User: A tryptophan sits in a loop near the target's C-terminus, at a site rich in prolines. The target is a bacterial limonene-1,2-epoxide hydrolase domain-containing protein, and its partner is a helical minibinder of 64 residues.

Target: MSSTAPSPAQVVRAFMKAMERLDYDAAVQHLAPACEYTNPPPIGTVHGPAGVRAVLEPFFAPTLENEFRILREATDGGLVFHERLDRHRLKDGWVELPVTGVYEVVDGKIAYWRDYFDAQTILSQWPRG

Starting binder: MTREERVEALIKELYALDPKKADAFRAFFDYIVEEISGNPEEYREALDLLISILEATIEKVRAQ

Folding the sequences together gives this model.
């Protein structure tokens, strides 16, 4: 058994770490080519590293930095579960969103990522022009 | 002004400031039109979100 292969949890944490830095080139290296990323409505499910970037790059464009604080983590084989507090630093300070994330890691890549959160919580804190 | 017209105006404004960011927003807008517009309520919500994020991004870029 190879001790050098990252665990599913390590893969997800490395992905989240890259996203904290807004380092999309590094982040997509952890995504399977046919990965699914699902958000609550209205966004729904996007596919592949390109689809993930198409949602995340615009969403985080006004942010200066992210903190994806992992409150709890559980694993079962390739499945990873996070209770997170997502924090985004905007011009006027931090906004926060409780999130539950479910991921599946296959062959060292994230093949599935679904976040559950109350969209109104983040929308009520996001800047309104 | 329609929501779509507002999005186009904001993307044009951002393009003069930061073309790379503007390209990302164009891709997101295209996704919303292509994949979400079939559900009127979700479409309106997605456009409102896009407008809000565009306005915040322009404010950030102009402050730099």
């Amino acid at each position: 058994m190879s001790s050098t292969a990252p665990s599913p949890a390590q893969v997800v944490r490395a992905f989240m770490k890259a996203m904290e830095r807004l380092d999309y080139d590094a982040a997509v290296q952890h995504l399977a080519p046919a990965c699914e990323y699902t958000n609550p409505p209205p966004i729904g499910t996007v596919h592949g590293p390109a689809g993930v970037r198409a949602v995340l790059e615009p969403f985080f464009a006004p942010t200066l930095e992210n903190e994806f604080r992992i409150l709890r983590e559980a694993t079962d084989g390739g499945l990873v579960f996070h209770e997170r507090l997502d924090r985004h630093r905007l011009k006027d300070g931090w906004v926060e969103l409780p999130v539950t994330g479910v991921y599946e890691v296959v062959d060292g890549k994230i093949a599935y990522w679904r976040d559950y959160f109350d969209a109104q919580t983040i929308l009520s804190q996001w800047p309104r022009g | 002004m329609t929501r779509e017209e507002r999005v186009e105006a904001l993307i044009k404004e951002l393009y003069a400031l930061d073309p790379k960011k503007a390209d990302a927003f164009r891709a997101f807008f295209d996704y919303i039109v292509e994949e979400i517009s079939g559900n009127p309520e979700e479409y309106r919500e997605a456009l409102d979100l896009l407008i809000s994020i565009l306005e915040a991004t322009i404010e950030k870029v102009r402050a730099q």

How should I read the comparisons between mutants?

Advisor: The structures and binding outcomes are all predictions, with no affinity measurements behind them. Each mutant carries replacements in the binder and is compared with the incumbent, the best design so far. Replacements carry forward only when their mutant becomes the incumbent.

User: Binder Phe25 touches target Pro58 and Ala61, and binder Phe28 touches target Ile43 and Pro58. The binder's Lys60 hydrogen-bonds to the target backbone at Ala61 and Thr63. If we introduce F25I+F28V+K60R, should we expect improvement?

Advisor: No, expect a steep decline. No reliable bound arrangement emerges. Removing both rings may cost packing around target Pro58, but the replacements cannot be judged separately.

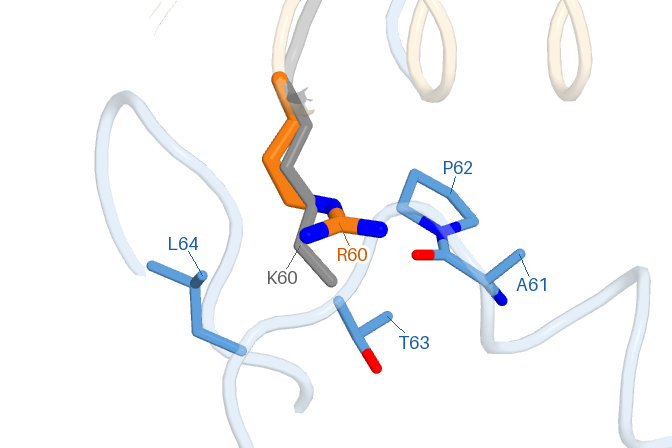
K60R laid onto the earlier pose, with the old side chain gray, the new one orange and target Ala61 to Leu64 blue. The close-ups each come from a single predicted structure, whose polar contacts are dashed; the text goes by what most predictions agree on, which may be fewer bonds.

User: Binder Ser52 grazes target Pro127 and Arg128, while binder Ile53 rests against target Phe59, Pro62 and Trp126. Would S52G+I53S lose grip?

Advisor: No, its predicted grip stays about the same, and the incumbent remains. The new serine keeps only target Pro62, but binder Asp48 gains a backbone hydrogen bond to target Gly129. Gains elsewhere may offset the lost packing.

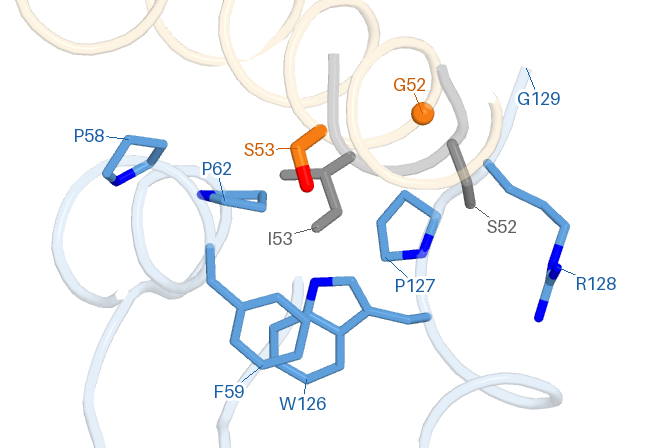
S52G+I53S near target Phe59, Pro62 and Trp126 to Gly129.

User: Binder Ala46 meets target Pro42, and binder Thr57 meets target Ala61. Does A46K+I53M+T57M reduce affinity?

Advisor: Yes, predicted affinity falls sharply, and the binder's placement becomes uncertain. All three side chains grow longer, so crowding is plausible.

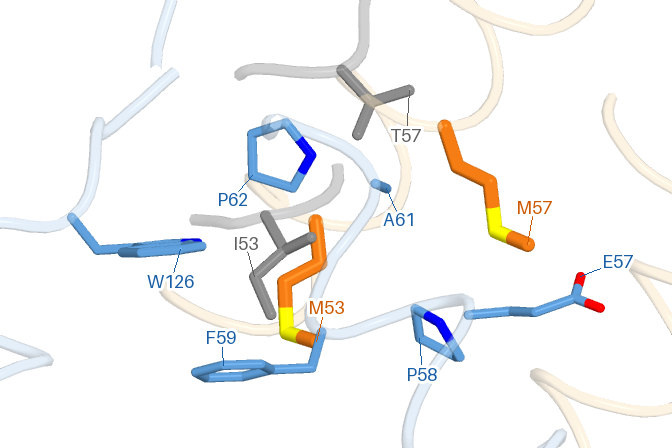
I53M+T57M near target Phe59, Ala61, Pro62 and Trp126.

User: Statement: F28M, replacing the ring against target Ile43 and Pro58, would impair recognition. True?

Advisor: True, recognition is predicted to suffer. The complex has no dependable geometry. In this background, flexible methionine may anchor the binder less well than a rigid ring.

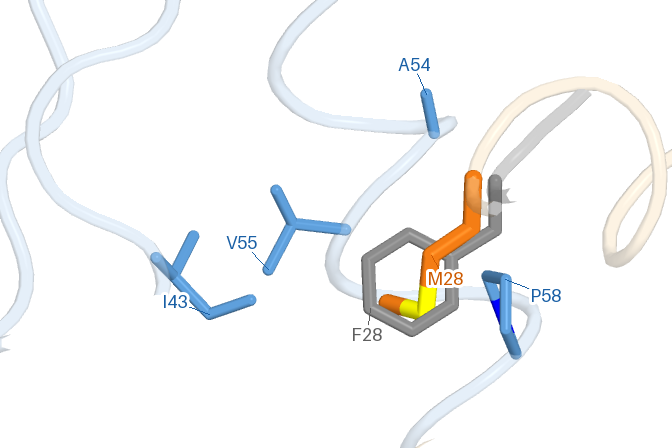
F28M beside target Ile43, Ala54, Val55 and Pro58.

User: If we introduce F28W+S52W, enlarging that ring and the serine near target Pro127, should we expect improvement?

Advisor: No, expect a large decline. The binder finds no convincing position. Either tryptophan could be too bulky for its surroundings.

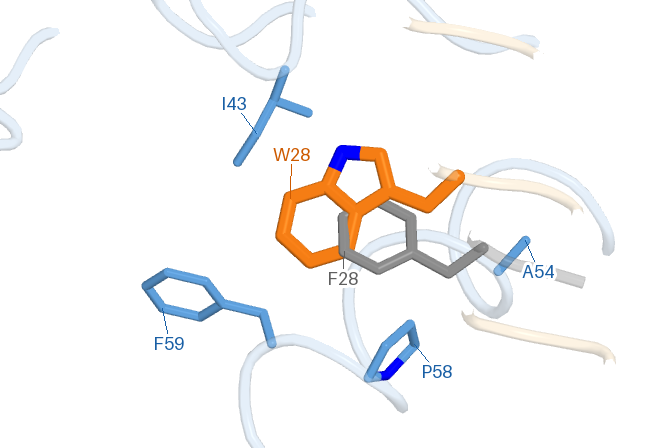
F28W beside target Ile43, Ala54, Pro58 and Phe59.

User: Binder Glu42 lies against target Pro41 and Pro42. Would E42L+S52W lose grip?

Advisor: Yes, its grip is expected to loosen. The docking is too uncertain to reveal why. Both mutants containing S52W decline, although neither isolates it.

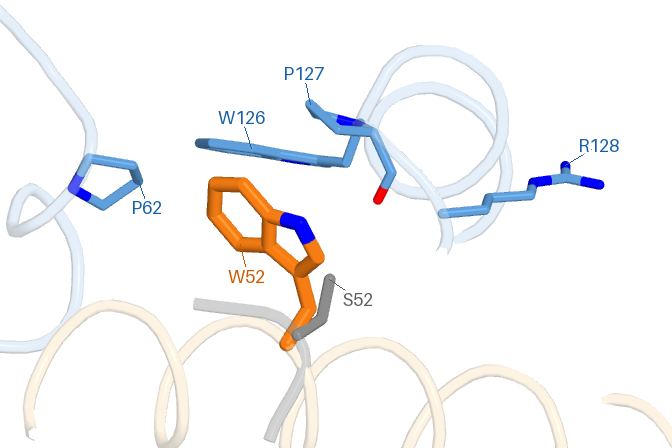
S52W near target Pro62 and Trp126 to Arg128.

User: Binder Asp48 has no consistent target contact. Does F28M+E42D+D48L reduce affinity?

Advisor: No, predicted affinity increases, and this mutant becomes the incumbent. Binder Met28 keeps target Pro58, binder Asp42 keeps target Pro42, and the new leucine has no steady partner. Binder Ala24 gains target Glu57. Since F28M alone is unfavorable, the gain seems to need one or both other replacements, but the contacts do not explain it.

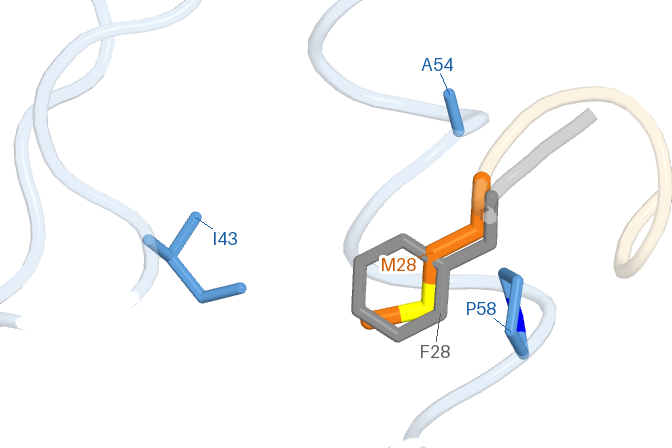
F28M with target Ile43, Ala54 and Pro58.

User: Binder Phe25 still covers target Pro58 and Ala61. Statement: F25S would impair recognition. True?

Advisor: Not true; predicted recognition holds steady, and the incumbent stays. Serine only brushes target Pro58, which binder Ala24 stops touching, while binder Lys21 reaches target Ala61. The ring appears dispensable here.

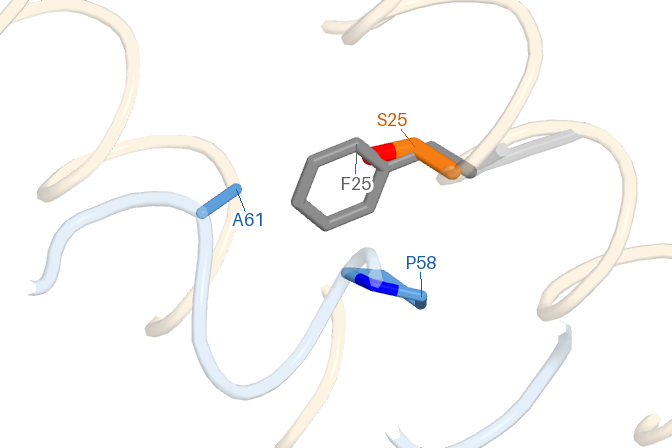
F25S beside target Pro58 and Ala61.

User: Binder Asp42 and Glu45 both touch target Pro42. Should we expect F25S+D42E+E45A to improve the binder?

Advisor: No, expect a decline. Both positions still touch that proline, while binder Ala24 loses target Glu57. F25S alone is neutral, so suspicion falls on the other two replacements, without a clear structural cause.

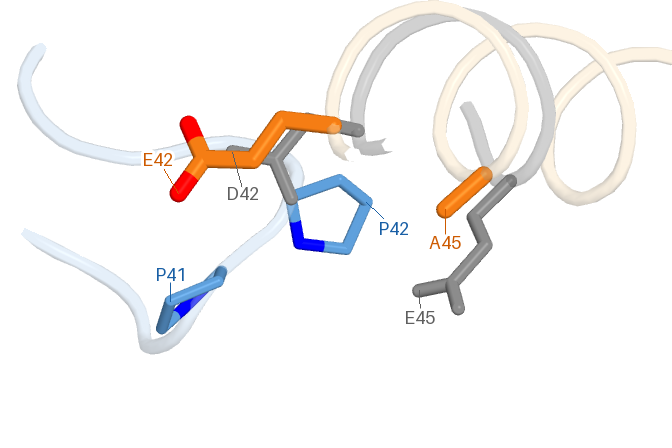
D42E+E45A beside target Pro41 and Pro42.

User: In the incumbent, Ser52 skims target Pro127, and the neighboring Ile53 leans on target Pro58. Would F25S+S52G+I53P lose grip?

Advisor: Yes, its modelled grip loosens greatly, leaving no trustworthy complex. Proline lacks the backbone hydrogen-bond donor a helix needs, and next to flexible glycine it probably disrupts the binder's third helix.

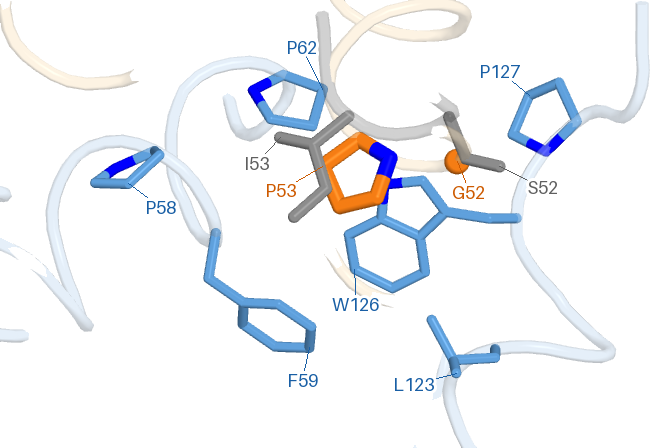
S52G+I53P near target Pro58, Phe59, Trp126 and Pro127.

User: Does F25S+S52G, with binder Ile53 retained, reduce affinity?

Advisor: No, predicted affinity rises greatly, making this the incumbent. The glycine lightly touches target Pro127 to Gly129, and binder Leu48 forms a backbone hydrogen bond with target Gly129. Binder Met28 and Tyr31 gain packing against target Val55 and Ile43, respectively. With F25S neutral alone, S52G makes the difference in this background, perhaps by letting the target's tail approach the helix.

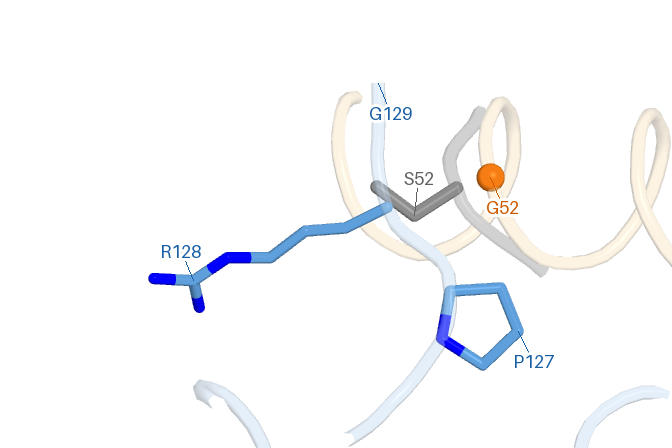
S52G beside target Pro127, Arg128 and Gly129.

User: Binder Lys21 has no steady partner, binder Glu45 touches target Pro42, and binder Leu48 makes that backbone bond. Statement: K21R+E45D+L48I would impair recognition. True?

Advisor: True, predicted recognition is badly impaired. The bond and the proline contact persist, and the isoleucine adds packing against target Arg128 and Gly129, though binder Met28 loses target Val55. These contacts explain little. Aspartate and isoleucine favor helices less than the residues they replace, which may matter.

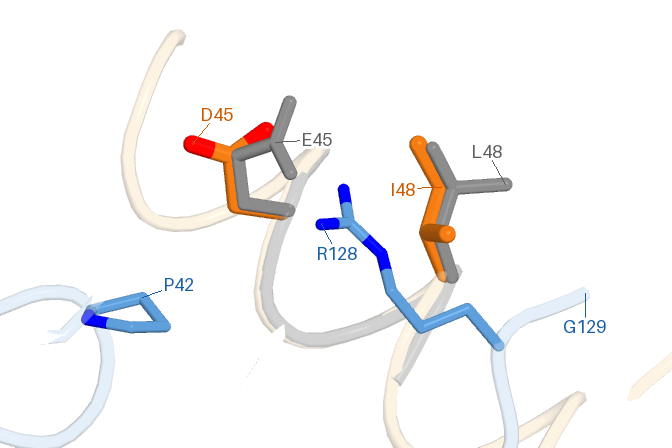
E45D+L48I near target Pro42, Arg128 and Gly129.

User: Binder Ala27 touches target Ala54, binder Thr57 touches target Ala61, and binder Glu59 forms a salt bridge with target Lys91. Should we expect improvement from A27S+T57L+E59D?

Advisor: No, expect a large decline. The leucine keeps its partner, but the serine hardly reaches its own, and the salt bridge disappears. Binder Lys60 also loses target Leu64. Aspartate may be too short for the bridge, though its share of the decline is unknown.

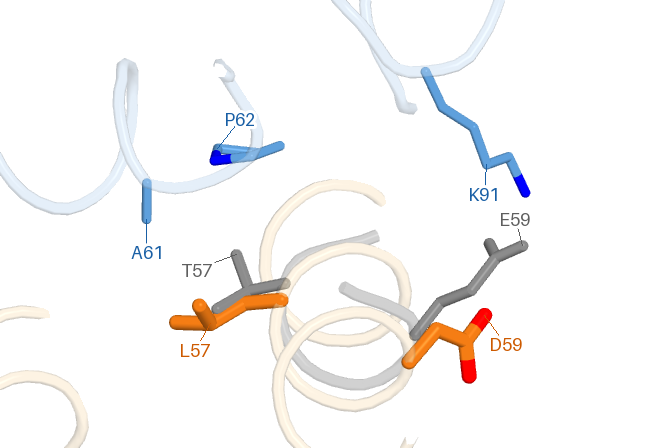
T57L+E59D near target Ala61, Pro62 and Lys91.

User: Binder Leu48 and Gly52 lie along the target's tail. Would K21G+L48M+G52P lose grip?

Advisor: Yes, its predicted grip is far looser. The binder sits differently, and neither position holds the tail. Proline could distort the helix or fill the space glycine leaves, but it is not tested alone.

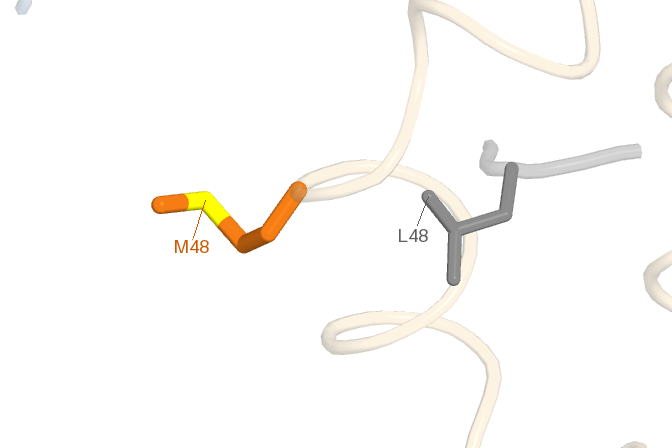
L48M with the old binder laid onto the new pose and no target residue near enough to draw.

User: Binder Ala24 sits against target Glu57 and Pro58. Does A24Y reduce affinity?

Advisor: No, computed affinity increases, and A24Y joins the incumbent. Tyrosine keeps both contacts and adds packing and a hydrogen bond with target Arg53, although binder Met28 loses target Val55. A ring tipped with a hydroxyl probably suits this partly charged stretch of target helix.

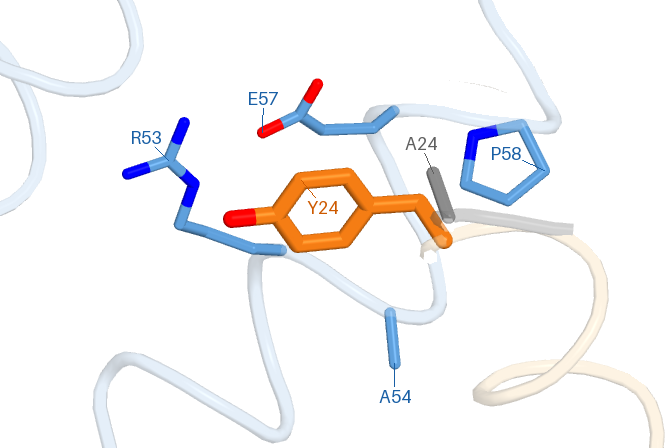
A24Y beside target Arg53, Ala54, Glu57 and Pro58.

User: Binder Ile36 touches target Ile43, and binder Ile53 now meets target Pro58, Phe59 and Trp126. Statement: I36L+I53L would impair recognition. True?

Advisor: True, severe impairment is predicted. Binder Leu36 makes only glancing contact, binder Leu53 keeps only target Phe59, and the backbone bond to target Gly129 is lost. Leucine matches isoleucine in size, so branching probably matters.

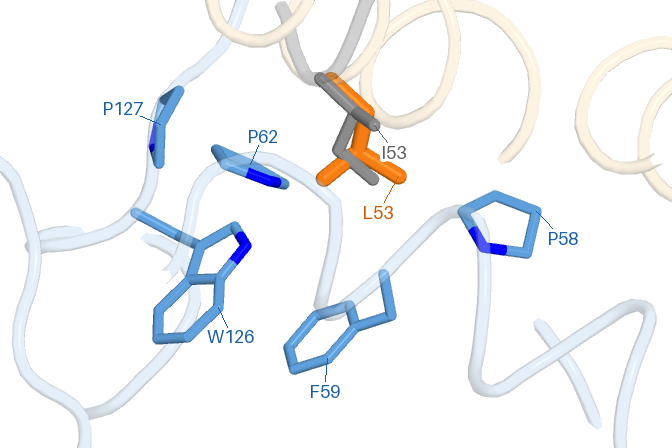
I53L near target Pro58, Phe59, Pro62 and Trp126.

User: If we introduce I53L alone at that patch, should we expect improvement?

Advisor: No, expect a decline, though a smaller one. Leucine touches target Phe59 and Pro62 but gives up target Pro58 and Trp126, and binder Leu49 loses target Phe59. Isoleucine's shape seems to fit better, and I36L apparently adds its own penalty in the pair.

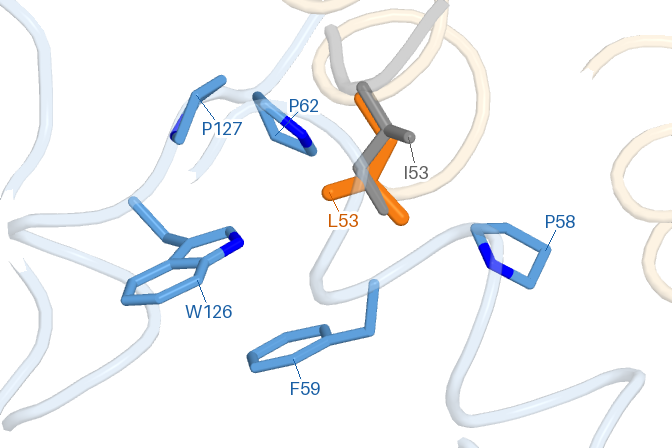
I53L alone, among target Pro58, Phe59, Pro62 and Trp126.

User: Binder Met28 rests on target Pro58. Would M28W lose grip?

Advisor: Yes, its modelled grip weakens greatly. Tryptophan reaches target Ile43, Val55, Pro58 and Phe59, but binder Tyr31 loses its packing against target Ile43. The large ring may displace its neighbor, so touching more of the target need not mean fitting better.

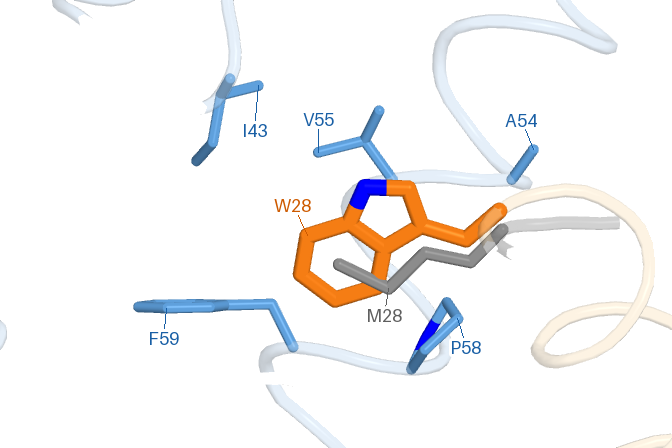
M28W among target Ile43, Val55, Pro58 and Phe59.

User: Does I53K, at the position facing target Pro58, Phe59 and Trp126, reduce affinity?

Advisor: Yes, predicted affinity drops steeply, with no credible bound structure. Burying a charge against these nonpolar rings is probably costly.

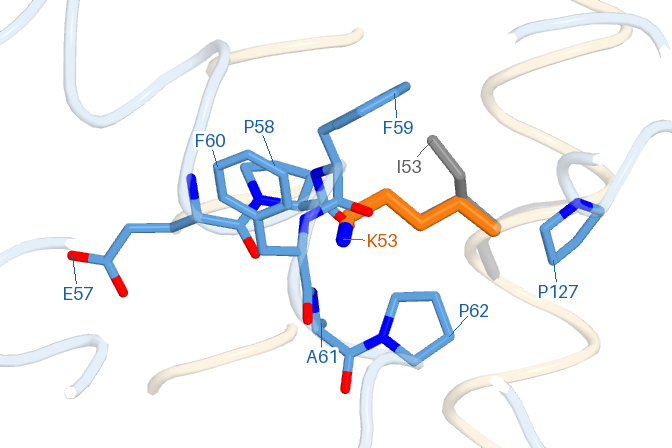
I53K laid onto the earlier pose, near target Pro58, Phe59 and Pro62.

User: Which design ranks highest overall?

Advisor: The one carrying A24Y+F25S+F28M+E42D+D48L+S52G, which is predicted to bind far better than the start.

Final binder: MTREERVEALIKELYALDPKKADYSRAMFDYIVEEISGNPEDYREALLLLIGILEATIEKVRAQ

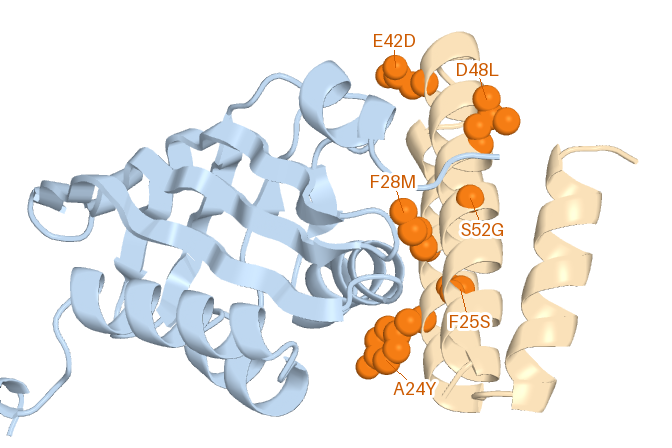
The final complex, with the target pale blue, the binder pale orange and side chains that differ from the start as orange spheres.

User: What does this target want from a binder?

Advisor: The predictions favor a closely fitted nonpolar center. Binder Ile53 meets target Pro58, Phe59 and Trp126, supported by binder Leu49 against target Phe59 and Leu123. Binder Ile36 and Tyr31 cover target Ile43, with the tyrosine also bonding to that loop's backbone. Methionine serves at binder position 28, though only alongside other replacements.

Around that center, they favor tyrosine at binder position 24 to reach target Arg53, and glycine at binder position 52, apparently to leave room for the target's tail. Binder position 25 needs no ring. The best model also has salt bridges from binder Glu45 and Glu59 to target Arg128 and Lys91, respectively, and hydrogen bonds from binder Lys60 to the target backbone, though none of these is tested alone.

The predictions disfavor tryptophan at binder position 28, leucine or lysine at 53, and probably leucine at 36. Combined replacements suggest, less firmly, avoiding bulk at binder position 52, shorter acidic side chains at 45 and 59, and proline within the third helix.